# Fitting an antibody to the strands of a DUF1653 protein

Exposed β-strands pose a mixed chemical problem: nonpolar side chains gain from being covered, while charges and backbone groups need new partners when they lose water. Here an antibody Fv meets such a surface on a DUF1653 domain-containing protein from Faecalibaculum rodentium. All structures and outcomes below come from computation, and no affinity is measured.

Target sequence: MSCIGFDTLHIGGQYRHFKGDVYTVIGAANDVDDMNSPLVVYMDASGILWARRLSDFMSEVDREKYPDADQDTRFKYIGERVEAV

Starting Fv: VH: QVHLVQSGSELKKPGASVKVSCKASGYTSNYQGFKWVRQAPGQGLEWMGWINRLIGLPAYAQGFTGRFVFSLDTSVDTAFLEISSLKTEDTGIYYCATVDLSNVPKGGGSGSDGEVWGRGTLVTVSS VL: QSVLTQPPSASGTPGQSVNISCSGSSSYVFDTSVYWYQQLPGTAPKLLIYRNNERPSGVPDRFSGSKSDTSASLAISGLRSEDEADYYCATYDYRQSVWLFGGGTKLTVL

Predicted complex (target, then binder):
Amino acid sequence: MSCIGFDTLHIGGQYRHFKGDVYTVIGAANDVDDMNSPLVVYMDASGILWARRLSDFMSEVDREKYPDADQDTRFKYIGERVEAV
Amino acid sequence: QVHLVQSGSELKKPGASVKVSCKASGYTSNYQGFKWVRQAPGQGLEWMGWINRLIGLPAYAQGFTGRFVFSLDTSVDTAFLEISSLKTEDTGIYYCATVDLSNVPKGGGSGSDGEVWGRGTLVTVSS
Amino acid sequence: QSVLTQPPSASGTPGQSVNISCSGSSSYVFDTSVYWYQQLPGTAPKLLIYRNNERPSGVPDRFSGSKSDTSASLAISGLRSEDEADYYCATYDYRQSVWLFGGGTKLTVL
């Protein structure tokens, strides 16, 4: 897998997970122990921070497991976070 | 297992202040932060906002951006809610809640399997 | 005034099924998943359903949830006297960055 450019990820953007929850992307980082697999840091609606591989974050829904998913990507960009700060 | 211990009931007059505590105990390395929920007498639940140990500023719902202050003392794993200039309409039960991260399935997410609530603190504001 | 509307009460007899509805004042509030909380008398709320239909550990499968574009439903089958409680739906309003709760439904088990 080639290094995925961070400019395809909307930093500060809101993303809907295909199971319905919304997350805000805080940032992304190189992993010093795996330079070909950068990490995304994102925040849930309860303010908890999570990390996931960028390739996994940007991946498509497994339609064999979830045939009825109403979006094609595991996380779908839905706009910028703008309120309740 | 994380569990939350909230401070005892408060009886206050209008114009006073109150500081409610919410102490995380048990295996306390497994939380990141706290949310606050208000319930007025005979009423439903109202989300007030959250505070997180990894994020520099708390977040408040729109109606709670003035007289309400969340704080966190990580040296004793205790969250605080301070309400200044108390009004009679501030009467209610104030709940704190956290997520016990040891109970969250792989893949994570808000409101998942690890949610833990305190028993609530009754604040009564009466002349 | 709740953005999420629930019937104020519901009832059933032991062993029956009951559904509790939750409808939103605008369709975008159901673009995110729906959560359900149980509040037994004199106790804190307890998360009962998350992500529309998922159950935390320890919640029996007789509790189930569903969601459409404009409404959500909590179903309780095999009703028991200990299910007598207030039930709240909740959703995250991503446009306002706030959690919204329904007004609650008092379930009576006759």
């Amino acid at each position: 897998m080639s290094c995925i450019g961070f400019d395809t990820l909307h930093i500060g953007g809101q993303y809907r997970h295909f199971k319905g929850d919304v997350y805000t992307v805080i940032g992304a980082a190189n992993d010093v122990d795996d330079m070909n697999s950068p990490l995304v840091v994102y925040m849930d609606a309860s303010g908890i921070l999570w990390a996931r591989r960028l390739s996994d974050f940007m991946s498509e829904v497994d339609r064999e497991k979830y045939p009825d998913a109403d979006q094609d990507t595991r996380f779908k960009y839905i706009g910028e976070r703008v309120e309740a700060v | 297992q994380v569990h939350l211990v909230q401070s005892g009931s408060e009886l206050k007059k209008p114009g006073a202040s109150v500081k409610v505590s919410c102490k995380a105990s048990g295996y306390t390395s497994n939380y990141q932060g706290f949310k606050w929920v208000r319930q007025a007498p005979g009423q439903g639940l109202e989300w007030m906002g959250w505070i997180n140990r990894l994020i520099g500023l708390p977040a408040y719902a729109q109606g709670f951006t003035g007289r309400f202050v969340f704080s966190l003392d990580t040296s004793v794993d205790t969250a605080f809610l301070e309400i200044s200039s108390l009004k009679t309409e501030d009467t209610g039960i104030y709940y704190c809640a956290t997520v016990d991260l040891s109970n969250v399935p792989k893949g994570g997410g808000s409101g998942s399997d690890g949610e833990v609530w305190g028993r609530g603190t009754l604040v009564t504001v009466s002349s | 005034q709740s953005v999420l509307t629930q019937p104020p009460s519901a009832s059933g007899t032991p062993g029956q099924s009951v559904n509790i509805s939750c409808s939103g004042s605008s369709s975008y509030v159901f673009d995110t998943s729906v959560y359900w909380y149980q509040q037994l008398p004199g106790t804190a709320p307890k998360l009962l359903i998350y992500r529309n239909n998922e159950r935390p550990s320890g919640v029996p499968d007789r509790f189930s949830g569903s969601k459409s574009d404009t409404s959500a439903s909590l179903a309780i089958s095999g009703l028991r006297s200990e299910d007598e409680a207030d039930y709240y739906c909740a959703t995250y309003d991503y446009r306002q960055s706030v959690w919204l709760f329904g007004g609650g439904t008092k379930l009576t088990v006759l």

Numbering is sequential along each chain. Antibody residues carry VH or VL, and all others belong to the target. Each mutant is built on and compared with the reference, the best design so far.

## 1. VH N52Y + VL E54Y

This mutant is predicted to bind more weakly than the starting Fv. In CDR-H2, VH Y52 trades a hydrogen bond to the G47 backbone for one to the L49 backbone and lies against G47, I48 and L49. VH Q32 and VH L54 lose their hold on L49, perhaps crowded out. In CDR-L2, VL Y54 gives up the salt bridge to K19. Either mutation could be responsible.

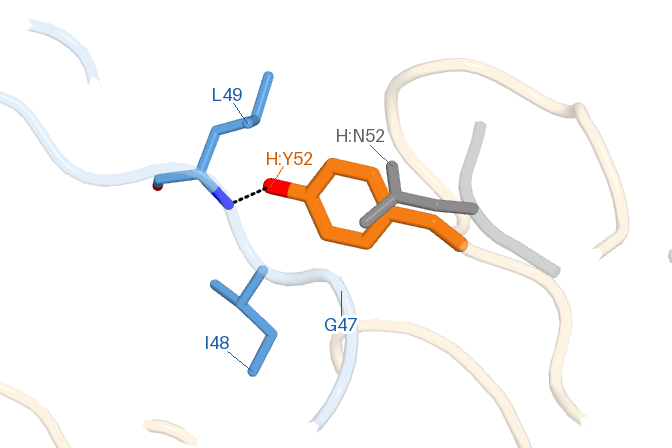
VH N52Y beside G47, I48 and L49, with the old side chain gray, the new one orange and target residues blue. Throughout, dashed lines are the polar contacts of just the one model drawn; the text counts only contacts that most of the models share.

## 2. VL Y94L

Weaker binding is predicted. Leucine at this CDR-L3 position still touches V22 and I78, but the hydrogen bond from its backbone to Q14 disappears. A smaller, branched side chain probably covers this patch less well than a flat ring.

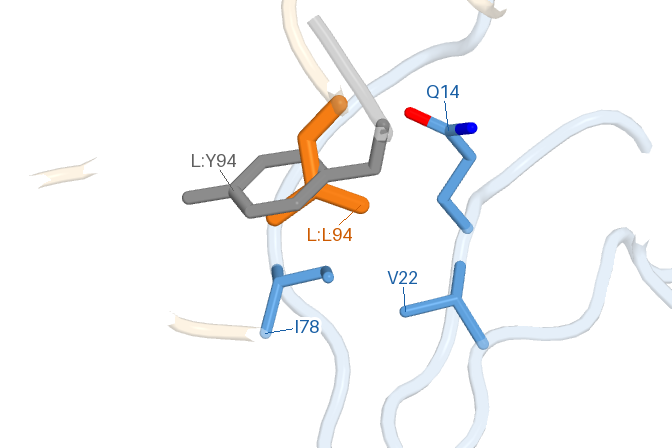
VL Y94L with target Q14, V22 and I78.

## 3. VH G109N + VL S33A

The pair is predicted to bind more tightly and becomes the reference. In CDR-H3, where glycine only grazes the target, VH N109 forms a hydrogen bond from its backbone to Y23. In CDR-L1, VL A33 sheds serine's bond to D21 but keeps the packing and backbone pairing with G20. The new bond to Y23 may help, though neither mutation is tested alone.

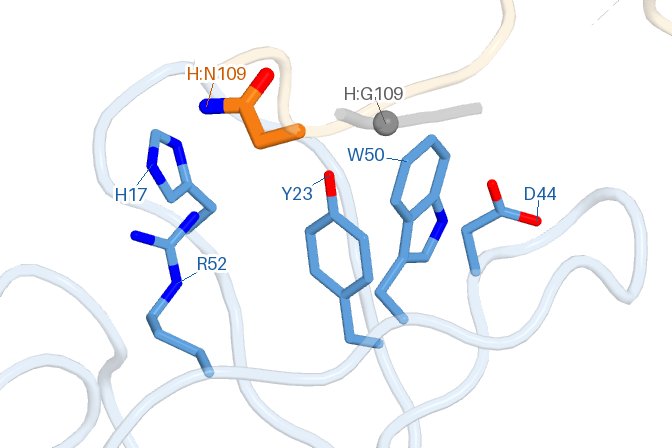
VH G109N among target H17, Y23, D44, W50 and R52.

## 4. VH I55T + VL E54P

Predicted binding weakens. VH I55 in CDR-H2 rests on M43 and L49, whereas the smaller, more polar threonine scarcely reaches L49. VH Q32 and VH L54 also lose contact with L49, and VL P54 cannot pair with K19. Both nonpolar cover and a salt bridge go, so the cost cannot be apportioned.

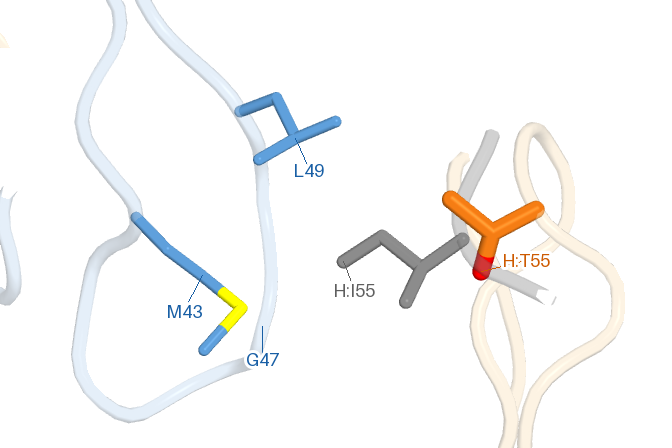
VH I55T near target M43, G47 and L49.

## 5. VH G108D

This single mutant is predicted to bind more tightly, and it is carried forward. The aspartate only brushes W50 and R52, so direct contacts explain little. Nearby, VH L101 gains packing against I48 and W50, and VH N109 gains a hydrogen bond to Y42. Replacing a flexible glycine may settle CDR-H3 into a better fit.

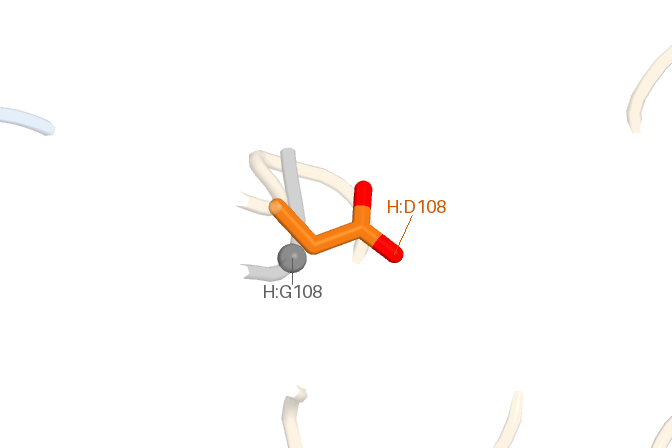
VH G108D, with no target residue close enough to be drawn.

## 6. VL R51N

The mutant is predicted to bind more weakly. VL R51 in CDR-L2 forms a salt bridge with D21, hydrogen-bonds to Y23 and lies against K19. Asparagine hardly reaches K19 or D21, and VH N109 loses a bond to Y23. Arginine's reach and charge seem to outweigh any repulsion from K19.

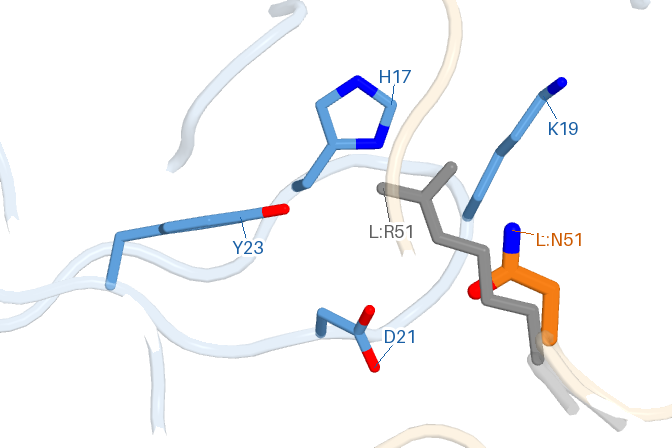
VL R51N with target H17, K19, D21 and Y23.

## 7. VL R51L

Leucine here is also predicted to bind more weakly. It preserves packing against K19 and D21 but offers neither salt bridge nor hydrogen bond. CDR-H3 loses bonds to Y23 and R52, while VH D108 finds new partners in H17, K65 and Y66. Filling the space is apparently no substitute for arginine's polar tip.

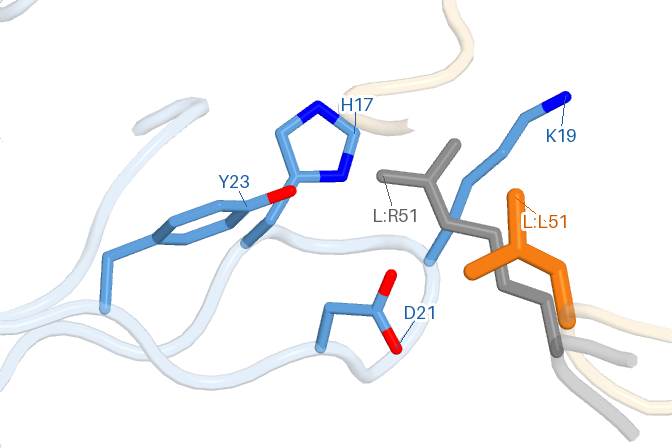
VL R51L beside target H17, K19, D21 and Y23.

## 8. VH N109S + VL S97T

Predicted binding is essentially unchanged, and the reference stays. Like asparagine, VH S109 hydrogen-bonds to Y23 and Y42 and nestles against both tyrosines and W50. In CDR-L3, VL T97 exchanges a hydrogen bond to R81 for packing against it. Either small polar residue seems to suit VH 109, although the two mutations could offset each other.

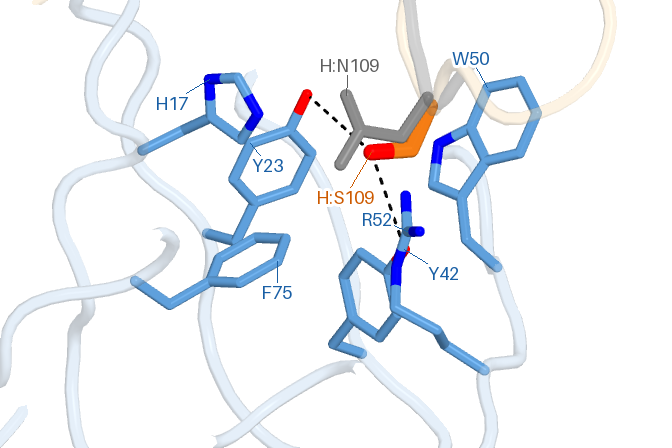
VH N109S among target H17, Y23, Y42, W50, R52 and F75.

## 9. VH N52S + VL Y35N

Together these mutations are predicted to bind more weakly. VH S52 loses the bond to the G47 backbone, and VL N35 in CDR-L1 loses tyrosine's bond to D21. VH N109 also lets go of Y42. Both replacements remain polar but are probably too short to reach the original partners.

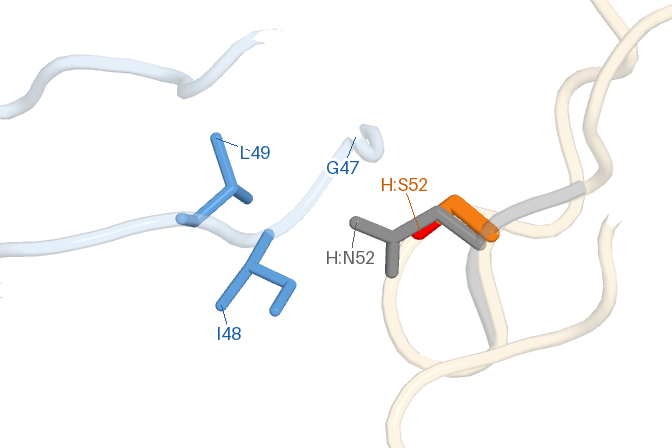
VH N52S near target G47, I48 and L49.

## 10. VH N109R + VL Y35R

The double arginine mutant is predicted to bind more weakly. VH R109 keeps its backbone bond to Y23 and its contact with W50, but loses the side-chain bonds to Y23 and Y42. It may be too long for that space. VL R35 makes no bond to D21 despite its complementary charge, which could equally explain the loss.

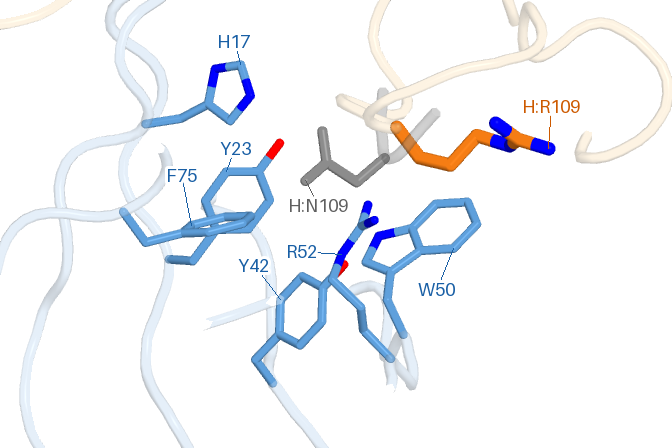
VH N109R with target H17, Y23, Y42, W50, R52 and F75.

## 11. VL Y94W

The mutant is predicted to bind about as tightly as the reference and is not kept. Tryptophan loses the backbone bond to Q14, as leucine does, but spreads over Q14, V22, I78, G79 and E80. Its neighbor VL R95 pairs with the V82 backbone. Broader aromatic coverage may compensate for the missing bond.

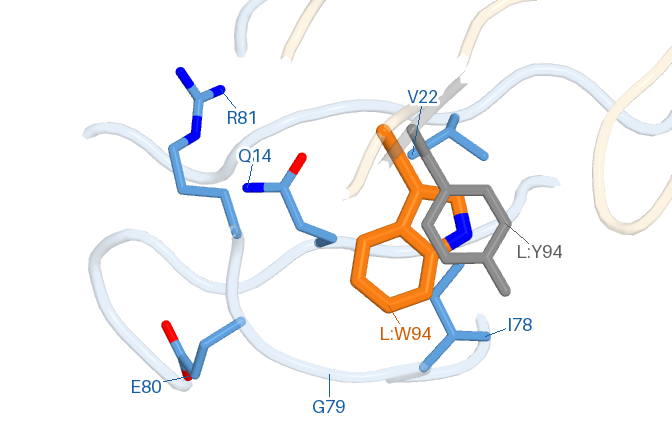
VL Y94W against target Q14, V22, I78, G79, E80 and R81.

## 12. VH S110I

Binding is predicted to weaken. The serine only skims D21, Y23 and W50, and isoleucine makes no stable contact. VH G107 loses its backbone bond to R52, and VH N109 its packing on Y42. The bulky, β-branched side chain may distort CDR-H3.

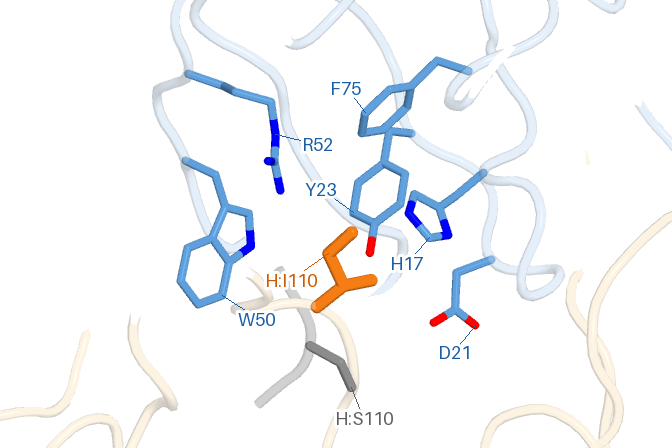
VH S110I near target H17, D21, Y23, W50, R52 and F75.

## 13. VH L54I

Predicted binding holds level, so VH L54 stays. Both isomers rest against L49, suggesting that this CDR-H2 contact is insensitive to where the side chain branches.

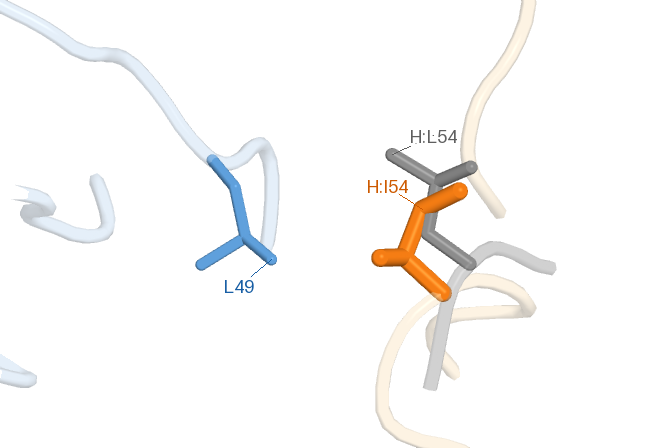
VH L54I beside target L49.

## 14. VH N52T + VL Y92L

This mutant is predicted to bind far more weakly. VH T52 touches G47 without bonding to its backbone, while VL L92 in CDR-L3 retains contact with V22 and A45. Elsewhere, VH Q32 loses its bond to L49, and CDR-H3 loses contacts with I48 and Y23 while gaining K65, Y66 and R74. This suggests a wider rearrangement, which neither mutation can be singled out as causing.

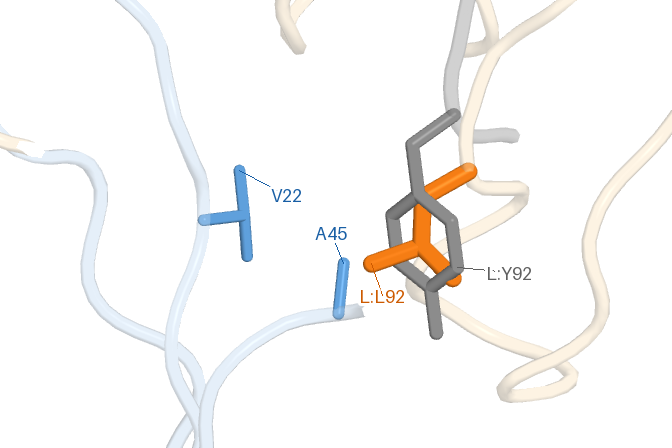
VL Y92L with target V22 and A45.

## 15. VH N109G + VL A33S

Restoring these two starting residues is predicted to weaken binding. VL S33 regains its bond to D21, and VH G109 keeps the backbone bond to Y23. However, the side-chain bonds and packing among Y23, Y42 and W50 vanish. Their loss is a plausible cause, although the two positions again change together.

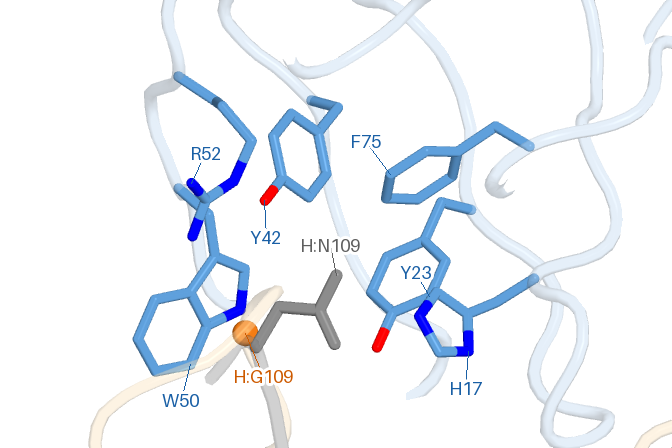
VH N109G among target H17, Y23, Y42, W50, R52 and F75.

## The resulting Fv

The best design is mutant 5, which carries VH G108D + VH G109N + VL S33A. It is predicted to bind far more tightly than the starting Fv, and its interface is modelled with confidence.

Final Fv: VH: QVHLVQSGSELKKPGASVKVSCKASGYTSNYQGFKWVRQAPGQGLEWMGWINRLIGLPAYAQGFTGRFVFSLDTSVDTAFLEISSLKTEDTGIYYCATVDLSNVPKGDNSGSDGEVWGRGTLVTVSS VL: QSVLTQPPSASGTPGQSVNISCSGSSSYVFDTAVYWYQQLPGTAPKLLIYRNNERPSGVPDRFSGSKSDTSASLAISGLRSEDEADYYCATYDYRQSVWLFGGGTKLTVL

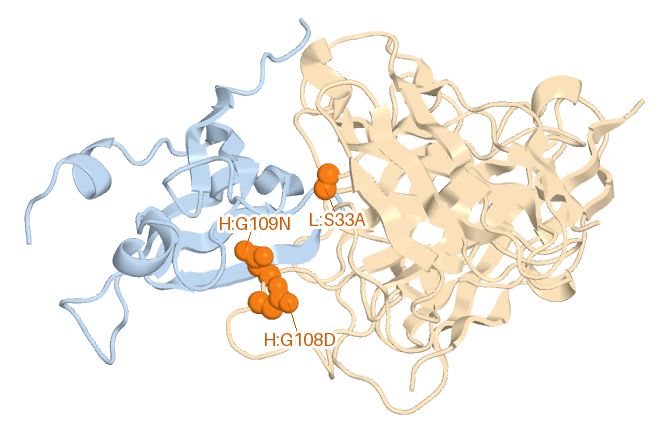
The whole complex, with the target pale blue, the Fv pale orange and side chains that differ from the start as orange spheres.

## What this target wants

Around K19, D21 and Y23, the predictions favor polar side chains with enough reach. The clearest case is VL R51, where both asparagine and leucine do worse. VL Y35, VL E54 and, at the G47 backbone, VH N52 also look worth keeping, though their replacements are tested only in pairs.

In CDR-H3, the predictions favor aspartate over glycine at VH 108 and serine over isoleucine at VH 110. A small hydrogen-bonding residue at VH 109, asparagine or serine, appears to fit among Y23, Y42 and W50.

The nonpolar surface is covered by VH W50 at M43, VH L54 and VH I55 at L49, and VH V99, VH L101 and VH V104 across I48 and W50. Isoleucine serves equally at VH 54, while V22 and I78 favor an aromatic residue at VL 94.

The predictions argue against shortening side chains that make polar bonds to the target, trading salt bridges for packing, and putting bulky residues at VH 109 or VH 110.